Mutating a nanobody against a bacterial pleckstrin homology domain

Our target is a pleckstrin homology domain-containing protein from Bacillales: MNWIAVQPYYKINRVVDGIEQRTEEQRRKMYLYEDRIVTKYRVFPLGQVFDLSYRTIGGEGGFLYLHTQQGVYSYTVKEDPRTFIEAFKQL

Our starting binder is a nanobody of 126 residues: EVQLVESGGGVVQPGGSLRLSCAASGFTISEYYMYWYRQAAGIERELIASILFDGSTNYVDSVKGRFTISRDNSENTMYLQMNSLRAEDTGLYYCAKDNYSRFDEYDGDGPNILVWGQGTLVTVSS

The two are predicted to dock like this:
């Protein structure tokens, strides 16, 4: 098994289709390895990741924050990220 | 039109304190993620502290417990209180503004564009 933990996250898009406006969601996965966190479009070496935290919104989902040397990267989550965060902190 | 102007840098002895200011214009500071970075000679800028639009803060381990990031929304100004300064804290200190406001759909996979101030020099020497 290459990864230690996985966290689903979502990309929210507003789409205009004729006279209709709708919201589309892309479900993506964030993977924790011994040396890195990998998202669909980014790789974060763990030496550059100082902390992970989360903020819930209304008890249903929220934001997972990656605090890195390059800044804070925010990801929309629906599944509770606490297991993923705890796995990160044990490394 | 967006501008960040740092001030408050100077020369201090080890163990001393300084307070840096970052005056913002052209945007409302409380609506964005804001950062302090530092750069020592010959290395890349490194994030040292962040303050999010909800007021929550985070620090790298090397400054945790010694530095405090804060902001005054009425003055549109961010601060970095630096205590117990060490020689390794010497460097050019920048404030930075994230491109995402509290009104944007955050996308961690999207572009990460920062607006920078010009920097203020902190020298810690014995």
């Amino acid at each position: 098994m290459n990864w230690i933990a996985v966290q689903p996250y979502y990309k929210i898009n507003r789409v205009v289709d004729g006279i209709e406006q709708r919201t589309e969601e892309q479900r993506r996965k964030m993977y924790l390895y011994e040396d890195r966190i990998v998202t669909k479009y980014r790789v974060f070496p763990l030496g550059q990741v100082f902390d992970l935290s989360y903020r819930t919104i209304g008890g249903e989902g929220g934001f997972l924050y990656l605090h890195t040397q390059q800044g804070v990267y925010s990801y929309t989550v629906k599944e509770d990220p606490r297991t993923f965060i705890e796995a990160f902190k044990q490394l | 039109e967006v501008q960040l102007v740092e001030s408050g840098g100077g020369v201090v002895q080890p163990g001393g304190s300084l307070r840096l200011s970052c005056a913002a214009s052209g945007f409302t500071i409380s609506e964005y993620y804001m950062y302090w970075y530092r750069q020592a000679a010959g290395i890349e800028r490194e994030l040292i502290a962040s303050i999010l639009f909800d007021g929550s803060t985070n620090y790298v381990d090397s400054v945790k417990g010694r530095f405090t990031i804060s902001r005054d929304n009425s003055e549109n100004t961010m601060y970095l209180q630096m205590n117990s300064l060490r020689a390794e804290d010497t460097g050019l200190y920048y404030c930075a503004k994230d491109n995402y406001s509290r009104f944007d759909e955050y996308d961690g996979d999207g572009p990460n564009i920062l607006v920078w101030g010009q920097g203020t020099l902190v020298t810690v020497s014995s």

The site lies mostly on the target's strands. At its centre, target residues Q69 to T76 run from a loop into a strand, offering backbone hydrogen bonds as well as surface to pack against. The nanobody's CDR2 meets a patch that includes target D51, R55, Y65 and H67, while its acidic CDR3 reaches the basic target residues K11, R28 and R42. Numbering is sequential along each chain and follows no antibody scheme.

Every structure and every effect on binding here comes from computation, not experiment. Each candidate is made from the best design so far, which we call the incumbent.

1. We begin with I113Y, in CDR3, where the isoleucine has no lasting contact with the target. The mutation is predicted to improve binding, and this candidate becomes the incumbent. The tyrosine makes no lasting contact either, but binder Y37 and R45 gain contacts with target Q69, and binder N112 gains a hydrogen bond to target R42. The benefit may be indirect, coming from the way CDR3 sits.

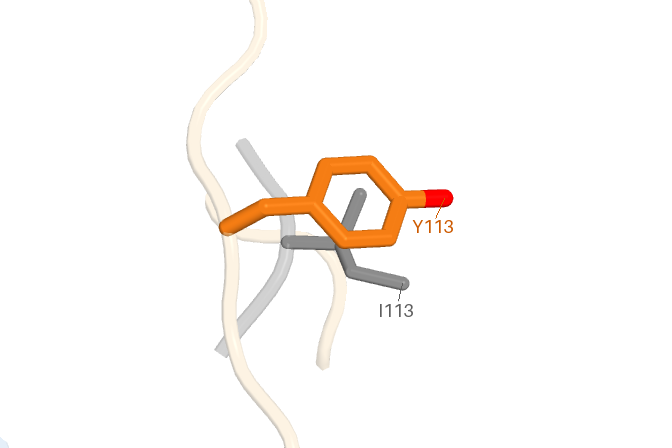
I113Y, with the old side chain gray and the new one orange; target residues, blue in close-ups, are too distant to appear here. Dashes in these pictures mark polar contacts in a single prediction; a bond that most other predictions lack is treated as absent in the text.

2. Next we combine Y33F in CDR1, F53W in CDR2, and Y100F and Y113I in CDR3. Of the old residues, only Y33 engages the target, lying against V72 and S74 and hydrogen bonding to the latter. Relative to the incumbent, the modelled association weakens. Binder F33 meets target Y65 and V72 but lacks the hydrogen bond, W53 reaches target R55, and the other two stay out of contact. Undoing the helpful tyrosine at 113 plausibly explains part of the loss.

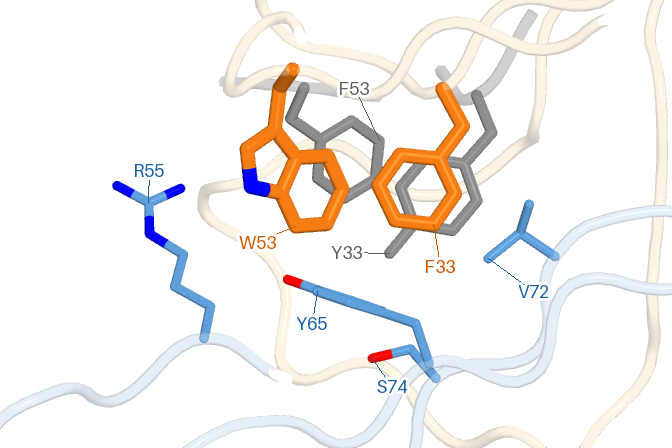
Y33F and F53W, with target R55, Y65, V72 and S74.

3. Now Y33F, beside target V72 and S74, comes with G108V in CDR3, where the glycine backbone hydrogen bonds to target R42, S74 and Y75. With this pair on the binder, predicted affinity decreases. V108 rests against target Y75 and keeps only the bond to R42, while F33 adds packing with target Y65 and loses its bond to S74. Both trade hydrogen bonds for nonpolar contact, apparently a poor exchange in this setting.

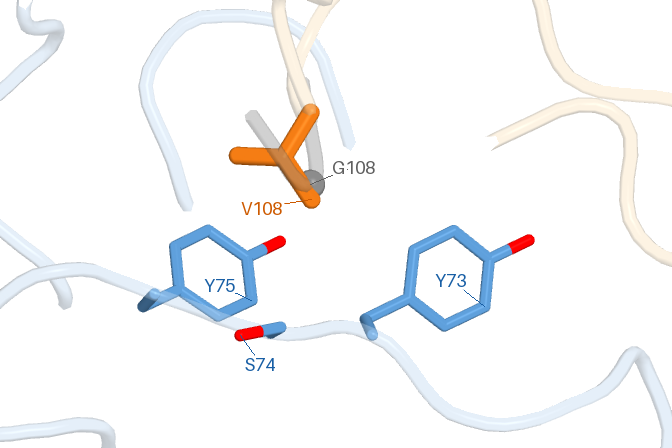
G108V, with target Y73, S74 and Y75.

4. D107T changes a CDR3 aspartate that forms a salt bridge with target K11. Computed affinity turns out far lower. The nanobody cannot be placed reliably, so we have no new contacts to read. Threonine is neutral and branches close to the backbone, so it may both remove an electrostatic anchor and distort the loop.

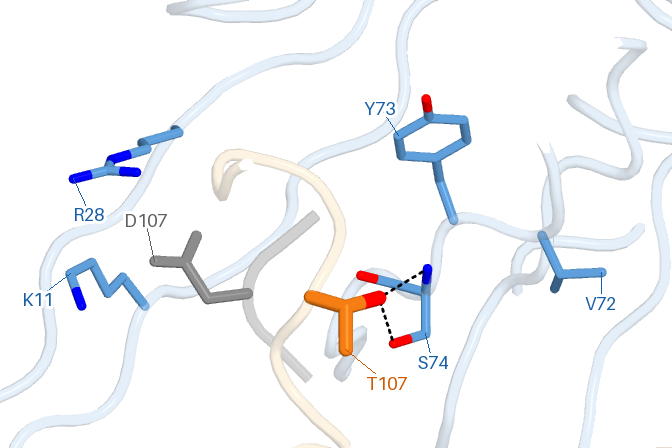
D107T, with target K11, R28, V72, Y73 and S74.

5. Along the same loop, G110D replaces a glycine whose backbone hydrogen bonds to target R42. If it goes ahead, the incumbent is expected to remain much the better binder. No dependable binding arrangement emerges. An acid near an arginine sounds attractive, but the loop probably needs glycine's small size or backbone freedom here.

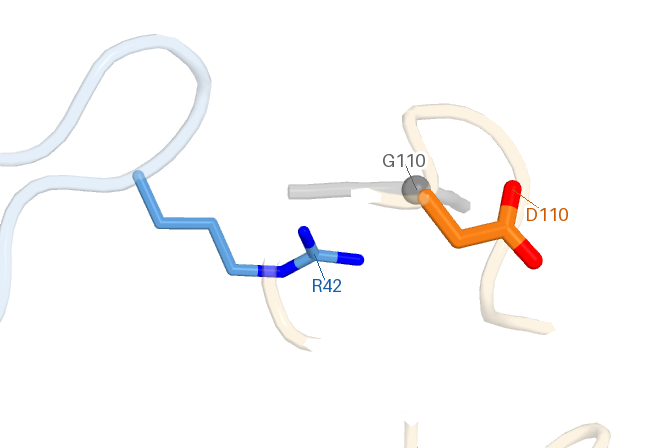
G110D, with target R42.

6. N112Y alters a CDR3 asparagine that hydrogen bonds to target R42 and Y73 and lies against Y73. Predicted affinity stands far below that of the incumbent, and again the complex is too uncertain to interpret. A bulky ring may be unable to reproduce the short polar links that the amide makes.

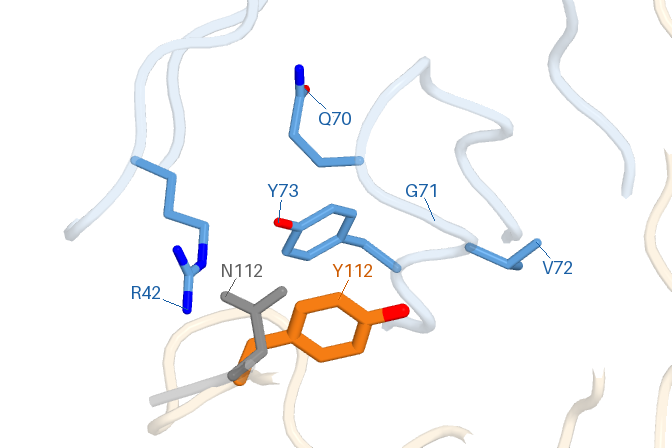
N112Y, with target R42 and Q70 to Y73.

7. Consider N58Y together with G108V. The CDR2 asparagine hydrogen bonds to target D51 and touches H67, and the glycine bonds to target R42, S74 and Y75. The pair is predicted to impair binding. Y58 lies against target S53 and H67 and hydrogen bonds to S53, while V108 meets target Y73 and Y75 but keeps only the bond to R42. Binder D107 also loses its salt bridge to target K11, so a disturbed CDR3 is a reasonable suspect.

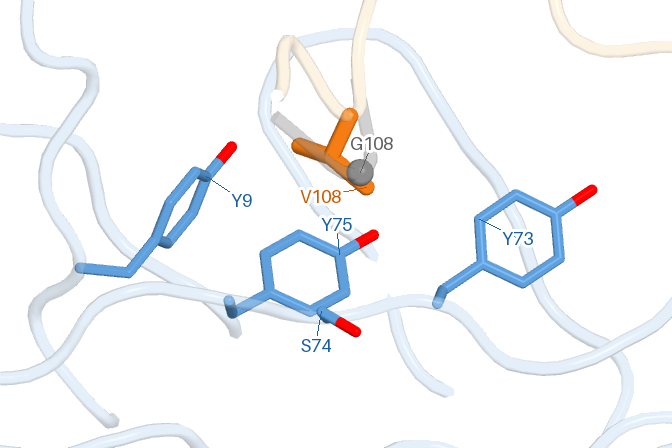
G108V, with target Y9, Y73, S74 and Y75.

8. Here Y100R, at a CDR3 position with no persistent target contact, accompanies G108V at that same hydrogen-bonding glycine. Relative to the incumbent, the computed association is weaker. R100 bonds to the backbone of target V72 and lies along Y73. V108 touches target Y9, S74 and Y75, but all the glycine's hydrogen bonds are gone. Those losses, with others elsewhere in the interface, may outweigh what the arginine adds.

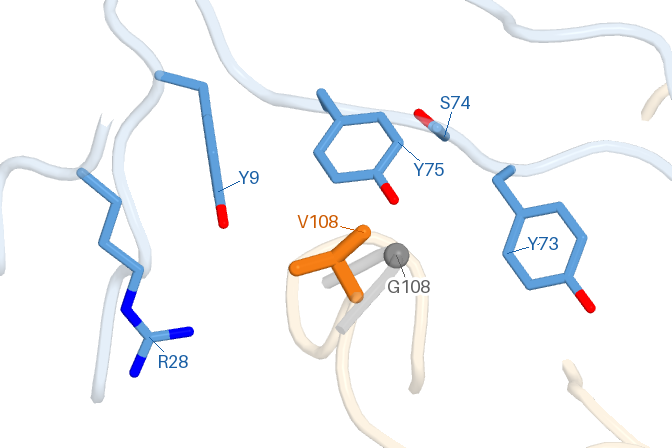
G108V, with target Y9, R28 and Y73 to Y75.

9. This candidate enlarges two residues through Y33W and N112Y. The tyrosine contacts target V72 and S74, and the asparagine target R42 and Y73. With both mutations, modelled affinity drops sharply. W33 spreads over target Y65, H67 and V72, while Y112 meets target G71 and Y73 and bonds to the V72 backbone. The original hydrogen bonds at both positions disappear. Given candidate 6, N112Y could be enough to explain the drop.

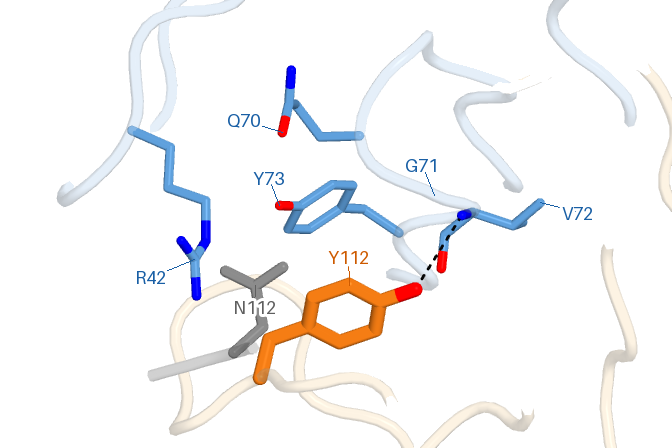
N112Y, with target R42, Q70, G71, V72 and Y73.

10. Y106S changes a CDR3 tyrosine that lies across target F63, Y65 and S74. Predicted affinity turns out much lower, and the nanobody finds no convincing placement. Serine keeps a hydroxyl but cannot cover this aromatic patch, which suggests that the ring is the useful part.

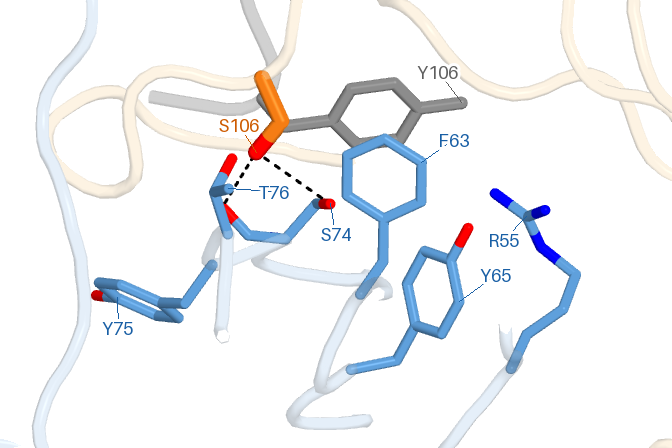
Y106S, with target R55, F63, Y65 and S74 to T76.

11. Now we pair N58Y with Y100R. The asparagine contacts target D51 and H67, while the tyrosine has no regular partner on the target. With these in place, the incumbent is predicted to be outperformed, and both mutations carry forward alongside I113Y. Y58 covers target F50, D51 and H67, and R100 again bonds to the target's V72 backbone and lies along Y73. Binder D109 also gains a hydrogen bond to target Y75. Each mutation lost when paired with G108V, which points to the valine as the burden in those candidates, though we cannot divide the credit here.

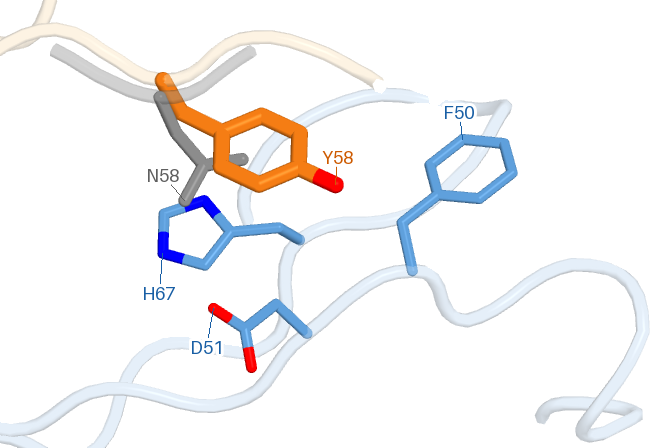
N58Y, with target F50, D51 and H67.

12. Next come Y33A, Y58N, R100F and Y106S. In the incumbent, Y33 touches target V72, Y58 the patch around target D51, R100 target V72 and Y73, and Y106 target F63. Expected affinity stands below the incumbent's. A33 loses contact and S106 only grazes target S74, while N58 recovers its bond to target D51 and F100 settles against target Y65, V72 and S74. That new ring may partly offset the lost ones, which would explain a milder result than Y106S gave alone.

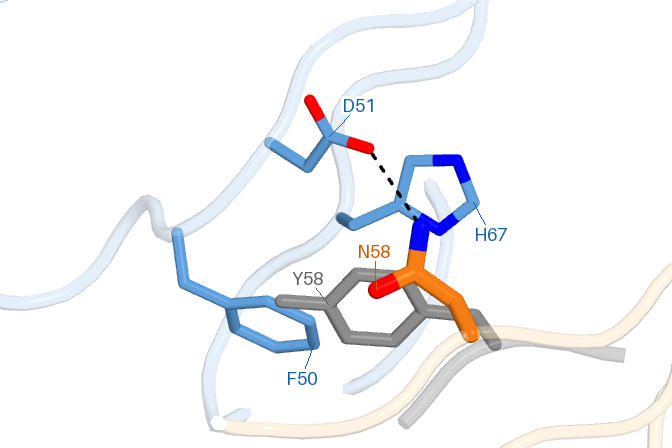
Y58N, with target F50, D51 and H67.

13. R100F, S101G, Y106V and G110D all fall in CDR3. R100 contacts target V72 and Y73, Y106 target F63, and G110 target R42, while S101 has no stable partner. The set is predicted to impair binding severely. The nanobody docks differently, with F100 against target Q70 and G71 and the V106 backbone bonded to target V72 and S74. G101 stays out of contact, and D110 only brushes target K11 and R42. G110D, already damaging alone, is a likely contributor.

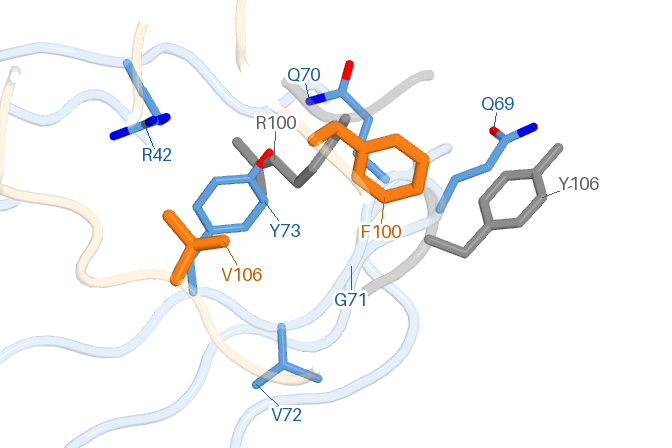
R100F and Y106V, with the old binder laid onto the new pose, beside target R42 and Q69 to Y73.

14. Back in CDR1, Y35T replaces a ring that sits against target G71 and V72 and hydrogen bonds to the V72 backbone. Relative to the incumbent, the modelled association weakens greatly. Threonine makes no sustained contact, and binder N112 loses its bond to target R42. The short side chain presumably cannot reach the central strand.

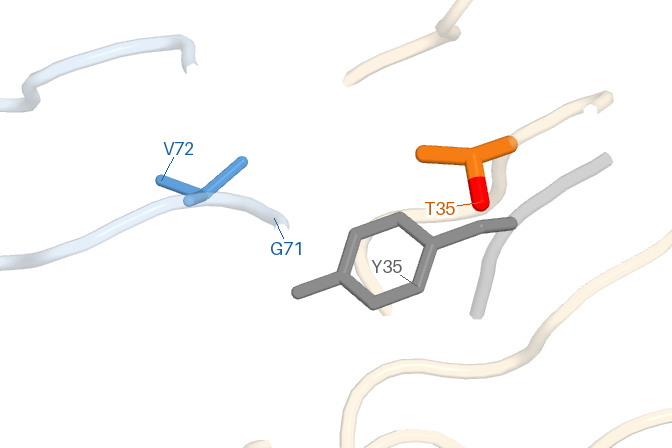
Y35T, with target G71 and V72.

15. We turn to Y33F with D98S, E105V and G108V in CDR3. Y33 touches target V72, D98 just skims it, E105 has no steady partner, and G108 bonds to target R42, S74 and Y75. With these on the binder, predicted affinity increases, and all four enter the incumbent. F33 contacts target Y65, V72 and S74, and V108 target Y9, K11 and Y75. V105 meets target F63 and bonds through its backbone to T76. S98 is out of contact and R100 lets go of the target, while binder Y37 and N112 gain bonds to the target backbone. Y33F and G108V lost together in candidate 3, so their effect seems to depend on the surrounding sequence.

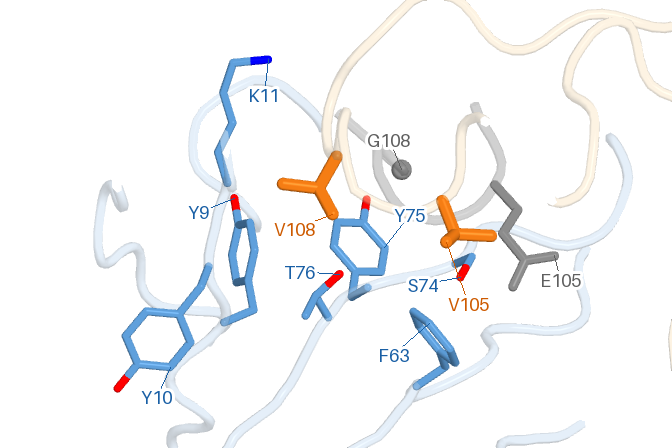
G108V and E105V, with target Y9 to K11, F63 and S74 to T76.

16. V105E puts glutamate back where valine contacts target F63 and T76. Computed affinity turns out about the same, so the incumbent keeps its valine. The glutamate still lies against target F63, forms a salt bridge with R55 and hydrogen bonds to Y65. The two sets of contacts appear comparable, so E105V is unlikely to explain the previous gain.

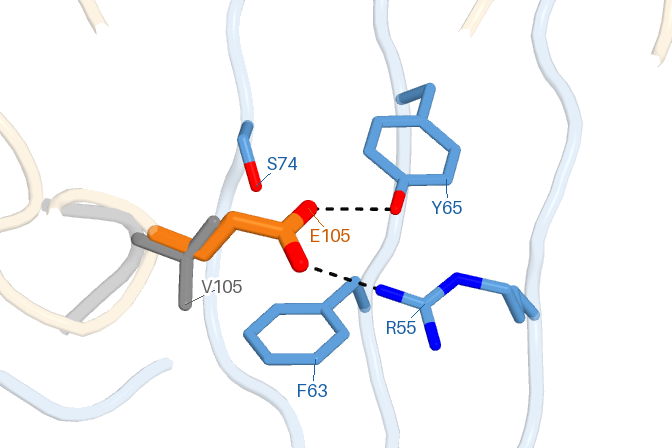
V105E, with target R55, F63, Y65 and S74.

17. L52Q changes a CDR2 leucine resting on target Y65 and H67, and G110D changes the glycine bonded to target R42. If both go ahead, the incumbent is expected to be by far the better binder. There is no trustworthy complex to inspect. A polar glutamine may suit those rings poorly, but G110D does similar harm alone, so we cannot judge L52Q.

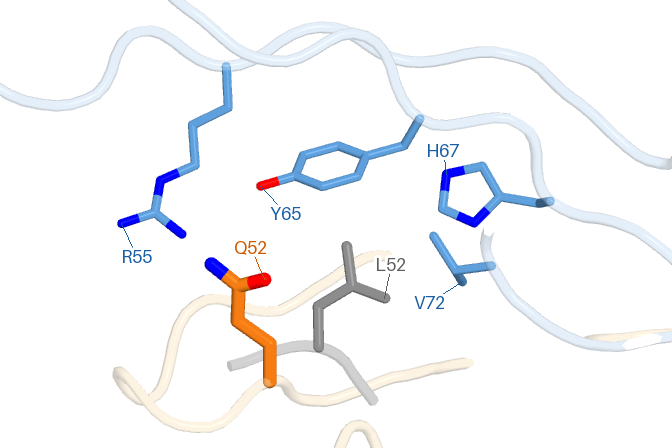
L52Q, with target R55, Y65, H67 and V72.

18. S98D restores aspartate where the serine has no regular target contact. Predicted affinity stands below that of the incumbent, so serine stays. D98 hardly reaches target V72, yet the loop's contacts shift: binder R100 regains its bond to target V72 and D109 pairs with target K11, while V108 loses its packing and D109 its hydrogen bond with target Y9. This isolates a benefit of serine in this background, probably through the arrangement of CDR3.

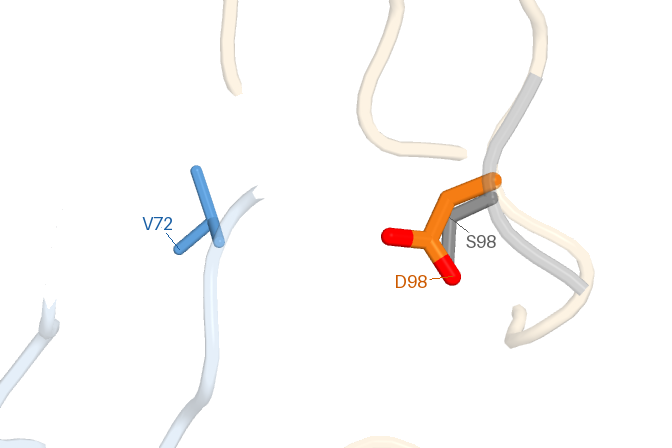
S98D, with target V72.

The best design overall is candidate 15, carrying Y33F, N58Y, D98S, Y100R, E105V, G108V and I113Y. It is predicted to bind far better than the starting nanobody, with moderate confidence in its modelled interface.

Its sequence is: EVQLVESGGGVVQPGGSLRLSCAASGFTISEYFMYWYRQAAGIERELIASILFDGSTYYVDSVKGRFTISRDNSENTMYLQMNSLRAEDTGLYYCAKSNRSRFDVYDVDGPNYLVWGQGTLVTVSS

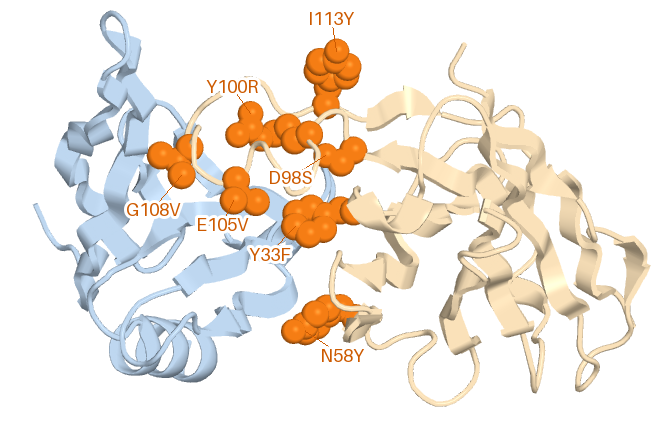
The final complex, with the target pale blue, the binder pale orange and the side chains that differ from the start as orange spheres.

So what does this target want? Along its central strand, the predictions favor a tyrosine at binder position 35, long enough to bond to the backbone of target V72, and a compact asparagine at 112 against target Y73. They favor an aromatic ring at 106 over target F63, an aspartate at 107 facing target K11, and a glycine at 110 beside target R42. Binder D109 pairs with target R28, and framework residues Y37, L47 and V60 cover the region of target Q69 and F50, although no mutation tests these.

Around that core, the predictions favor serine at binder position 98 and tyrosine at 113, both apparently acting indirectly, and accept either valine or glutamate at 105. Binder F33, Y58, R100 and V108 are supported only in combination, with V108 succeeding only in a design that also has S98. What the predictions advise against is shrinking the rings at 35 or 106, swapping the acid at 107 for threonine, putting aspartate at 110, or fitting a tyrosine into 112.